Researcher: A glutamate on one strand of our target, a polyketide cyclase from Clostridium, meets side chains from both halves of the starting antibody Fv.

The target sequence is: MYKFKNSIFIRKDINEVFNFYTDFKRFCTVWNDILSINKITEGPLTKGSKYENIIIHNGKDFKFNSEIIDIIENHRFIFSTIKYGVKVVYNYEFEVLTKGTLISFRGDVMFNDYPEDLSKDIFDVIVEEDENHLKLIKAYLESNEEIAI

The starting design is: VH: DVQLQESGPSLVKPSQTLSLTCSVTGDSVTDDVWSWIRKFPGNRLEYMGYVLKDGDTDYNPSLKSRISITRDTSKNQYYLDLNSVTTEDTATYYCANHNGDYWGQGTLVTVSA VL: DIVLTQSPATLSVTPGNSVSLSCRASQSVGERLHWYQQKSHESPRLLIKFVNELESGIPSRFSGSGSGTDFTLSINSVETEDFGMYFCQQRLRPFYTFGGGTKLEIK

Here is the predicted structure of the unmutated complex.
């Protein structure tokens, strides 16, 4: 299992930042070329909510699953994904600082029967991808522009 | 493994600037939020301020314009400057990451004529 | 600023007995209350985050409870290595504040 961490400071109120993260359909559109996001479980977003996501990658549809592991208002949002047999647990913690919100991120990456060299290469890509996504989220929230669906 | 070590003078005269260095190993000074905390005689702890990953800073209002936190990415260090010190600034000074996972050993600074 | 009041200031205990340390906030801090241990001549050590989440490597005899304004650190069956200072800290908003500490000492 590989682990990484990051942080980003967003010059917006913690309620606005957290509400963006837990508006999961809108939040996920920053991640990927989303074709569809379908909530599988009934009811509002809560611990145990599950999603089936479809993205376009190299002209083909790819399906992956997401699950909400934990959600505590203005404090913690944890979800997992499984893509191409790689499980990632995304842990976001939210903290008020002067002039905005600090997001402390921790990622746990689990490979099933991957060679060590290949796992390390994939892990490095995941780390870079998440850093880019944090920057995109910051830019979106600080610009007050809405992401079109 | 992440390690922090404070360095600087143990004795500073009133009205001078207290200048301390925190040397960071096992992590980059640009990859976390780094803090200064001090412990006064009588065990009172004070969170002094921090420097963000982009270099922006925030300071305890009790210290106002007296405090400056800076960093040098080439040396992997960050610094505390506290201007116009008095005997009331006598304390043990710690560097730490913002989350409090890693602390330096602390350095006692005495402000005395 | 949010004031944290710790009591008692000093707690004398015989090893093997259990103790509870109190931290009270001047206003609600929700669950953003953390606990540190500091032994003589050592740096503070983070024990518990968010009221009750034990940090890695911290013995299970340590536990935390409470919410809002009233918080407790409990040590079940105190060991000789547990003597020292204990501080609570709030992280609801800047600037973060610490309690005045409780000294745990041998009876």
């Amino acid at each position: 299992m590989y682990k990484f961490k990051n942080s980003i400071f967003i010059r917006k109120d913690i309620n606005e930042v957290f509400n963006f993260y837990t508006d999961f359909k809108r939040f996920c559109t920053v991640w990927n070329d989303i074709l569809s996001i379908n909530k599988i479980t009934e009811g509002p977003l809560t611990k145990g909510s599950k999603y089936e996501n479809i993205i376009i990658h190299n002209g083909k549809d790819f399906k992956f699953n997401s699950e909400i592991i934990d959600i505590i208002e203005n404090h913690r949002f944890i979800f997992s994904t499984i893509k191409y047999g790689v499980k990632v647990v995304y842990n976001y913690e939210f903290e008020v600082l002067t002039k905005g919100t600090l997001i402390s991120f921790r990622g746990d990456v689990m490979f099933n029967d991957y060679p060590e060299d290949l796992s390390k290469d994939i892990f490095d890509v995941i780390v870079e991808e998440d850093e880019n996504h944090l920057k995109l989220i910051k830019a979106y929230l600080e610009s007050n522009e809405e992401i079109a669906i | 493994d992440v390690q922090l070590q404070e360095s600087g003078p143990s004795l500073v005269k009133p009205s001078q600037t207290l200048s301390l260095t925190c040397s960071v190993t096992g992590d980059s000074v640009t990859d976390d939020v780094w803090s200064w905390i001090r412990k006064f005689p009588g065990n009172r702890l004070e969170y002094m301020g921090y420097v963000l990953k982009d270099g922006d800073t925030d300071y305890n209002p009790s210290l106002k314009s007296r405090i400056s936190i800076t960093r040098d990415t080439s040396k992997n260090q960050y610094y505390l400057d506290l201007n116009s010190v008095t005997t009331e600034d006598t304390a043990t000074y710690y560097c730490a990451n913002h989350n409090g996972d890693y602390w330096g050993q602390g350095t006692l600074v005495t402000v005395s004529a | 600023d949010i004031v944290l009041t710790q009591s008692p200031a000093t707690l004398s205990v015989t090893p093997g007995n259990s103790v509870s340390l109190s931290c009270r906030a001047s206003q609600s801090v929700g669950e953003r209350l953390h606990w540190y241990q500091q032994k003589s001549h050592e740096s503070p050590r983070l024990l518990i985050k968010f009221v009750n989440e034990l940090e890695s490597g911290i013995p299970s005899r340590f536990s935390g409870s409470g919410s809002g304004t009233d918080f407790t650190l409990s040590i079940n069956s105190v060991e000789t290595e547990d003597f020292g200072m204990y501080f609570c800290q709030q992280r609801l908003r800047p600037f973060y504040t610490f309690g005045g500490g409780t000294k745990l000492e041998i009876k």

How should I read your answers?

Modeller: Every structure and binding outcome here is computed, with no experimental measurement behind it. H: and L: mark the antibody's heavy and light chains, unprefixed residues belong to the target, and numbering runs sequentially along each chain. That glutamate is E95, initially contacted by H:H98, L:R91 and L:Y96. Each step is compared with the working design, the best so far.

Researcher: Would L:R32→Y, in CDR-L1, be expected to raise or lower binding?

Modeller: Lower it, most likely. The arginine hydrogen-bonds to the backbones of N74 and F94 and rests against H75. Tyrosine keeps only the N74 bond, probably because its single hydroxyl cannot bridge backbone groups as arginine's branched tip does. The starting design stays.

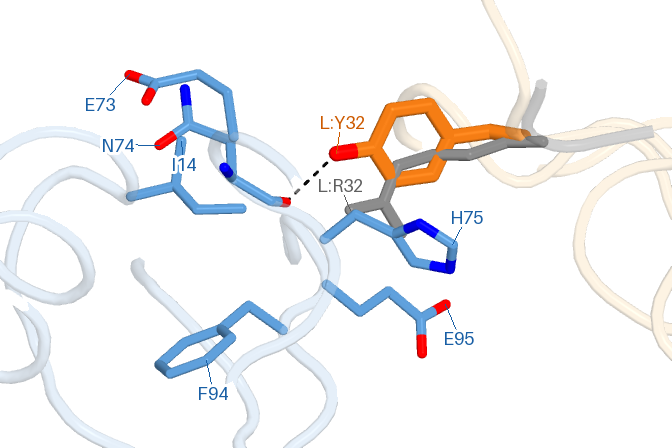
L:R32→Y near N74, H75 and F94, with the old side chain gray, the new one orange and target residues blue. The close-ups each come from a single predicted structure, whose polar contacts are dashed; some don't hold up in repeat predictions, and the text doesn't count them.

Researcher: Assume H:T57→A is introduced in CDR-H2. Is binding predicted to drop?

Modeller: No, it's predicted to rise. Threonine makes no lasting contact, and alanine only grazes K99. Nearby, though, H:Y50 gains a hydrogen bond to the T98 backbone, and H:D58 trades its hydrogen bond with T98 for a salt bridge to K99. The smaller side chain may let its neighbours settle better against that target loop. This becomes the working design.

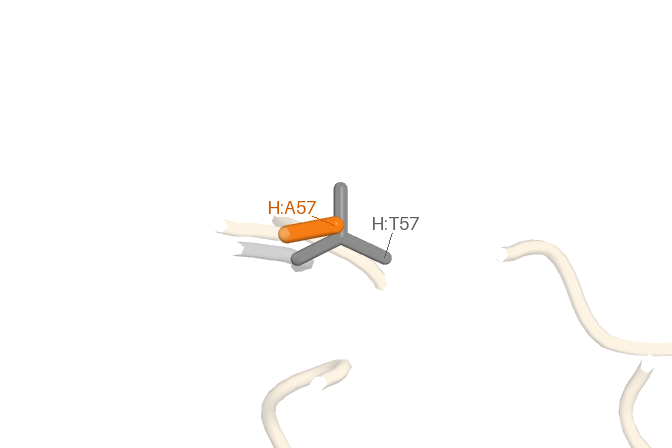
H:T57→A, with no target residue close enough to be drawn.

Researcher: Compared with that design, does the L:R32→S version bind better?

Modeller: No, predicted binding declines. Arginine's hydrogen bonds to the N74 and F94 backbones disappear, and serine makes no stable contact. It can donate a hydrogen bond but seems too short to reach, so arginine stays.

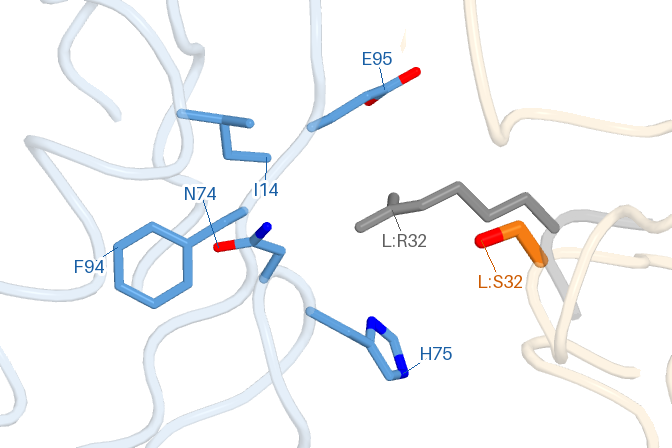
L:R32→S near N74, H75 and F94.

Researcher: True or false: L:R91→N, in CDR-L3, changes binding very little.

Modeller: True, as predicted. The salt bridge to E95 gives way to a glancing contact. H:H98 and L:Y96 also hydrogen-bond to that glutamate, which may make the bridge dispensable. With no gain, the edit is not kept.

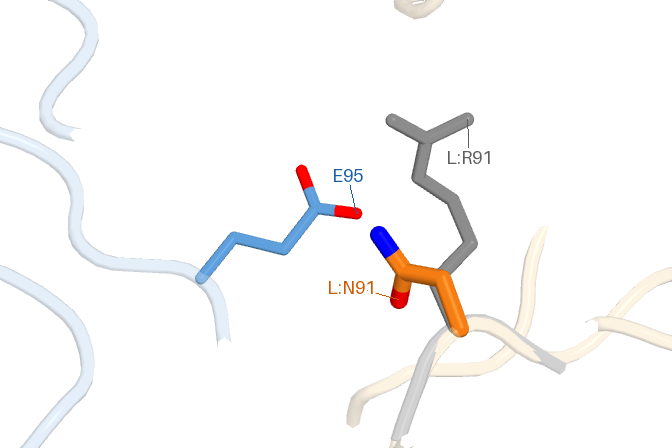
L:R91→N beside E95.

Researcher: Does H:D31→N, in CDR-H1, strengthen the hold on the target?

Modeller: No, modelled binding stays roughly where it is. Aspartate merely brushes S7, and asparagine finds no regular partner. Removing the charge from such a lightly engaged side chain apparently matters little. The working design is unchanged.

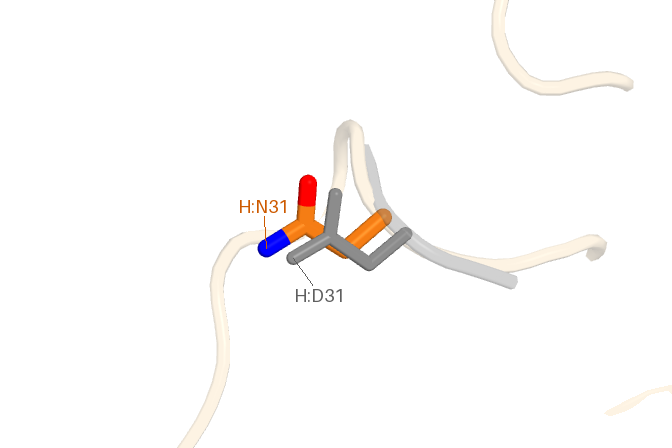
H:D31→N, with no target residue near enough to be shown.

Researcher: Is L:R32→Y a downgrade now that H:A57 is in place?

Modeller: Yes, a predicted downgrade again. Tyrosine holds the N74 backbone but loses F94. Taken with serine, this suggests the position needs both arginine's reach and its multiple hydrogen-bond donors, so L:R32 remains.

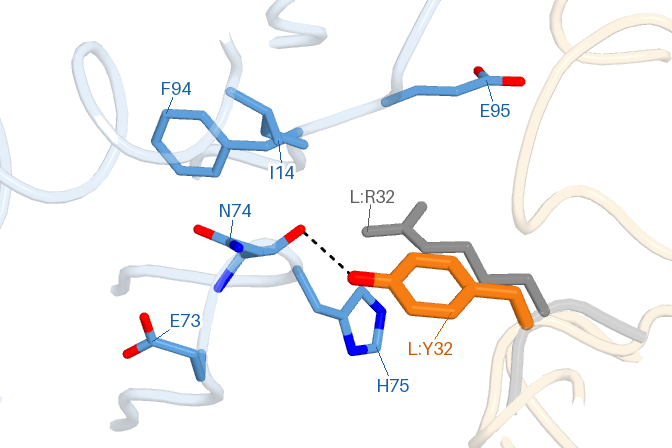
L:R32→Y near N74, H75 and F94.

Researcher: Should H:D56→E, in CDR-H2, raise or lower binding?

Modeller: Neither; it would likely leave binding unchanged. Both acids form salt bridges with R11 and K99. Those long, flexible partners can presumably accommodate an extra methylene group. The working design keeps aspartate.

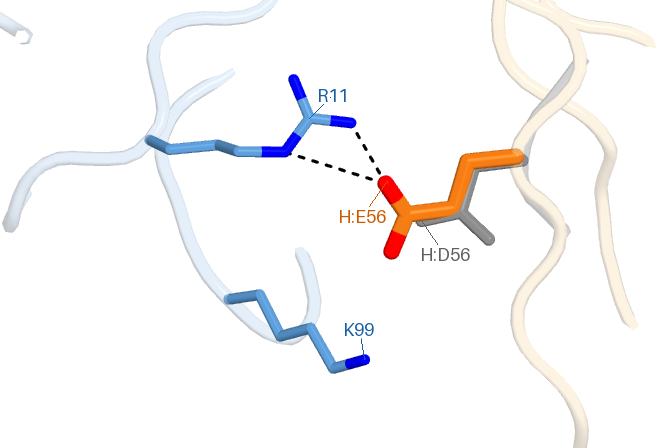
H:D56→E with R11 and K99.

Researcher: Suppose H:D58→N goes into the same loop. Is binding predicted to fall?

Modeller: Yes, and sharply. Aspartate lies against T98 and K99 and forms a salt bridge with the lysine, whereas asparagine retains only the packing on T98. The side chains are almost the same shape, which points to the lost negative charge as the cause. The edit is discarded.

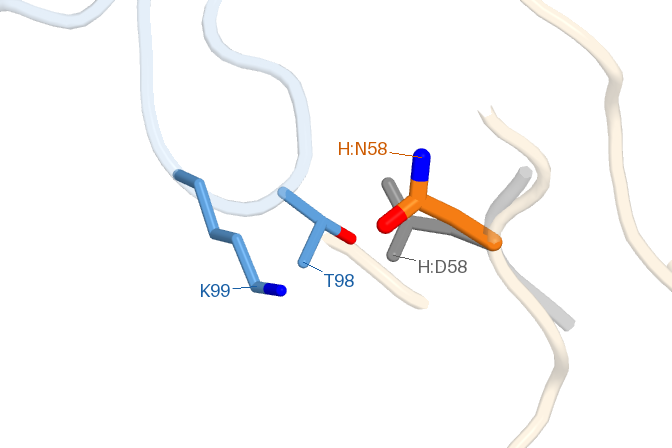
H:D58→N beside T98 and K99.

Researcher: Does the L:F50→H version, altered in CDR-L2, improve on the working design?

Modeller: No, computed binding is on a par. Phenylalanine packs against H75. Histidine does too, while adding packing with E93 and hydrogen bonds to H75 and R76. Either flat ring seems to suit the spot, and the contacts don't explain why the additions bring no benefit. Phenylalanine stays.

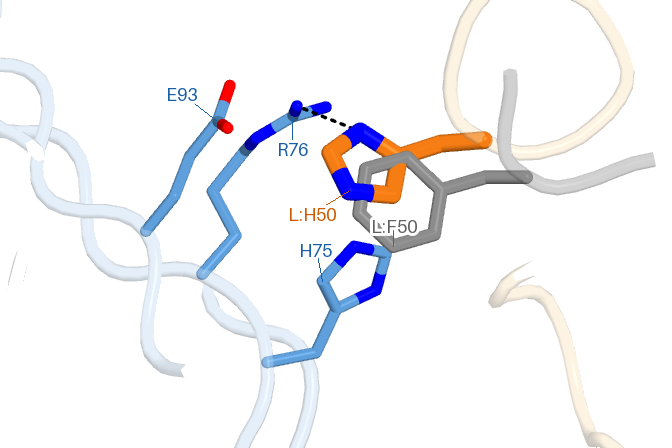
L:F50→H with H75, R76 and E93.

Researcher: True or false: H:H98→Y, in CDR-H3, makes little difference to binding.

Modeller: False; predicted binding deteriorates badly. Histidine both hydrogen-bonds to E95 and packs against it. The tyrosine variant has no reliable placement on the target, so its contacts cannot be read. A larger ring with a more distant donor may simply not fit beside E95. Histidine is retained.

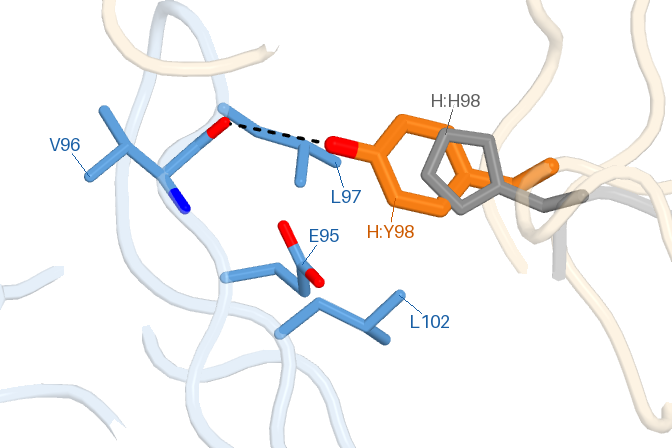
H:H98→Y near E95, V96, L97 and L102.

Researcher: Does H:D101→S, also in CDR-H3, tighten the grip?

Modeller: No, binding is predicted to get much weaker. Aspartate has only a faint contact with K5, yet with serine the binding arrangement becomes uncertain. That contact hardly explains so large a loss. The acid might attract K5 from a distance or support the loop's shape, and it stays.

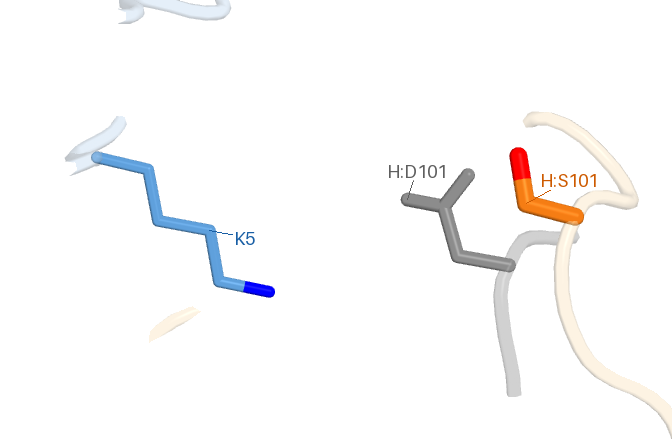
H:D101→S near K5.

Researcher: Should H:D54→R, in CDR-H2, be considered a downgrade?

Modeller: Yes, a large one in the prediction. Aspartate forms a salt bridge with R11, while the arginine variant yields no trustworthy complex. Reversing the charge would plausibly turn attraction into repulsion, besides adding bulk. We keep the aspartate.

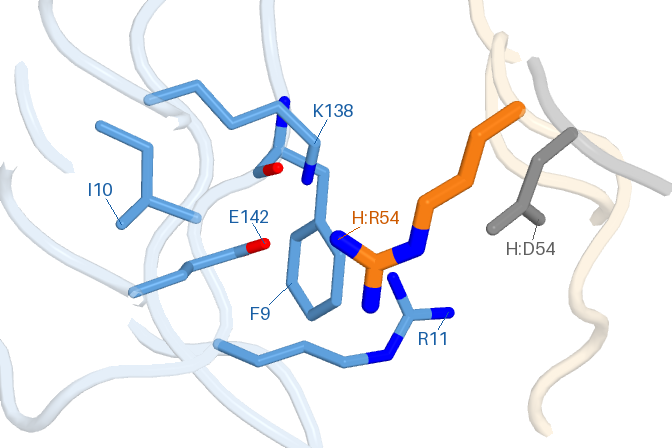
H:D54→R laid onto the earlier design's pose, near F9, I10 and R11.

Researcher: Which way would H:D58→Y be expected to move binding?

Modeller: Far down, most likely. Tyrosine packs against T98 but gives up aspartate's packing and salt bridge with K99. Elsewhere, H:D56 loses its own bridge to K99, H:H98 its packing on E95, and L:Y96 its hydrogen bond to E95. As with asparagine, the charge is gone, and the ring may also nudge the wider interface apart. The edit is not adopted.

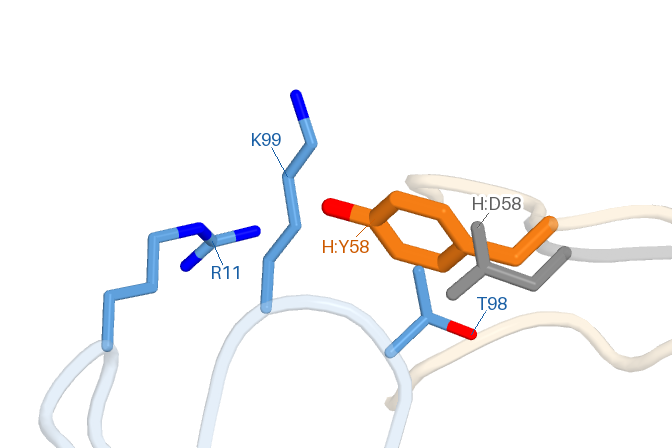
H:D58→Y with R11, T98 and K99.

Researcher: Assume H:D56→W is made. Is binding predicted to drop?

Modeller: Yes, steeply. Tryptophan lies against T98 and K99, but the salt bridges to R11 and K99 vanish. H:D58 also exchanges its bridge to K99 for a hydrogen bond to T98. Since glutamate is tolerated here, the likely lesson is that aromatic packing cannot replace an acid facing these basic residues. H:D56 stays.

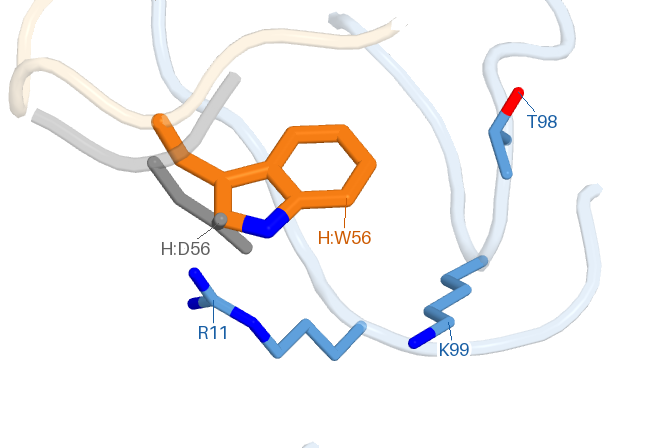
H:D56→W with R11, T98 and K99.

Researcher: Does the H:D58→R version bind better than the working design?

Modeller: No, predicted binding declines greatly. Aspartate's packing and salt bridge at the T98 and K99 loop give way to a complex too uncertain to interpret. Arginine would bring positive charge toward K99. Asparagine, tyrosine and arginine all lack the negative charge and all fare much worse, so the acid looks important and is kept.

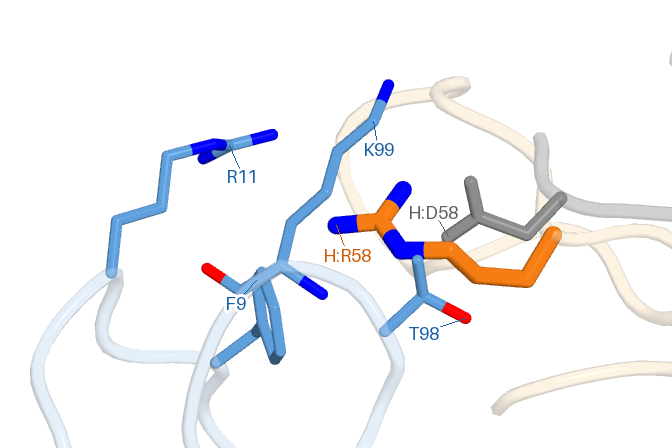
H:D58→R laid onto the earlier design's pose, near R11, T98 and K99.

Researcher: True or false: L:Y96→Q, in CDR-L3, barely changes binding.

Modeller: False; predicted binding improves. Glutamine preserves the hydrogen bond to E95, though it loses tyrosine's bond to the V96 backbone and its packing on L97. Meanwhile, H:H98 gains packing on L102, and H:D101 forms a salt bridge with K5. A slimmer, more flexible donor may allow CDR-H3 to seat more closely. The edit joins H:T57→A in the working design.

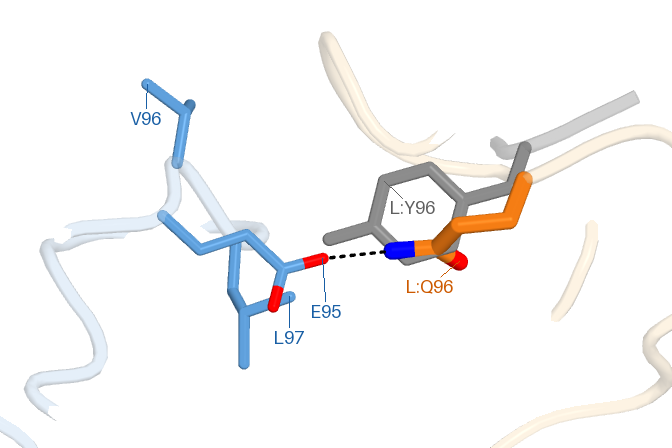
L:Y96→Q beside E95, V96 and L97.

Researcher: Does H:K53→Q, in CDR-H2, strengthen the hold?

Modeller: Yes, binding is predicted to strengthen. Lysine hydrogen-bonds to N6 and the S7 backbone. Glutamine lets go of N6, keeps the backbone bond, and adds a hydrogen bond to the S7 side chain and packing against I8. The backbone of H:D31 also gains a bond to S7. An amide can both donate and accept hydrogen bonds, which probably suits this stretch of strand. The edit is carried forward.

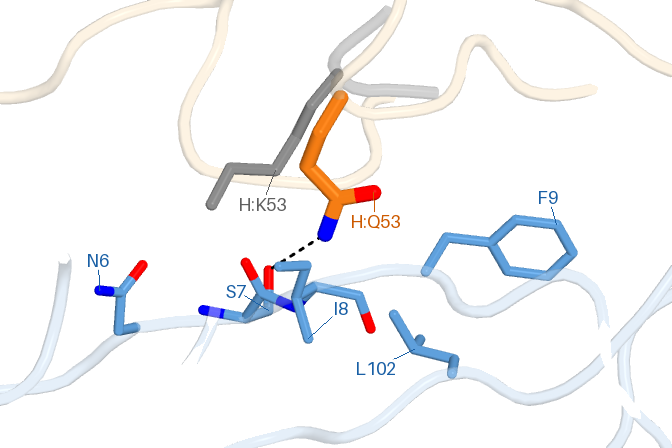
H:K53→Q beside N6, S7, I8 and F9.

Researcher: Which design comes out best overall?

Modeller: The one combining H:T57→A, L:Y96→Q and H:K53→Q. It is predicted to bind far better than the start, and its interface is modelled with confidence.

Its sequence is: VH: DVQLQESGPSLVKPSQTLSLTCSVTGDSVTDDVWSWIRKFPGNRLEYMGYVLQDGDADYNPSLKSRISITRDTSKNQYYLDLNSVTTEDTATYYCANHNGDYWGQGTLVTVSA VL: DIVLTQSPATLSVTPGNSVSLSCRASQSVGERLHWYQQKSHESPRLLIKFVNELESGIPSRFSGSGSGTDFTLSINSVETEDFGMYFCQQRLRPFQTFGGGTKLEIK

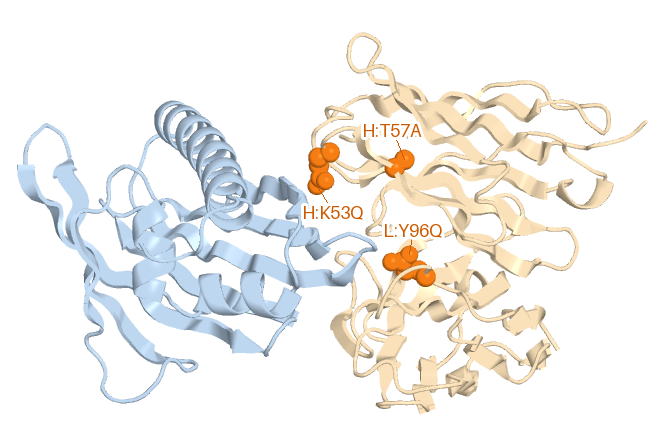
The whole final complex, with the target pale blue, the binder pale orange and side chains that differ from the start as orange spheres.

Researcher: What does this target want from a binder?

Modeller: The predictions favor acids at H:D54, H:D56 and H:D58, facing R11 and the loop carrying T98 and K99, with glutamate also acceptable in place of H:D56. In the final model, H:D54 and H:D56 pair with R11, while H:D58 holds T98 without the earlier K99 bridge, so the acids' exact partners can shift. They also favor H:D101 opposite K5, and a small H:A57 within CDR-H2.

Around E95, the preference is for modestly sized hydrogen-bond donors, H:H98 and L:Q96, while the charge of L:R91 appears optional. The N74 and F94 backbones suit the long reach of L:R32, and S7 suits the amide of H:Q53. Nonpolar packing comes from H:V33 on L102, H:L52 on F9, and H:Y50 and L:P94 on L97, though no step tests these positions.

The predictions argue against neutralizing or reversing the key acids, trading them for aromatic bulk, enlarging H:H98 to tyrosine, or replacing L:R32 with a side chain that cannot span its backbone partners.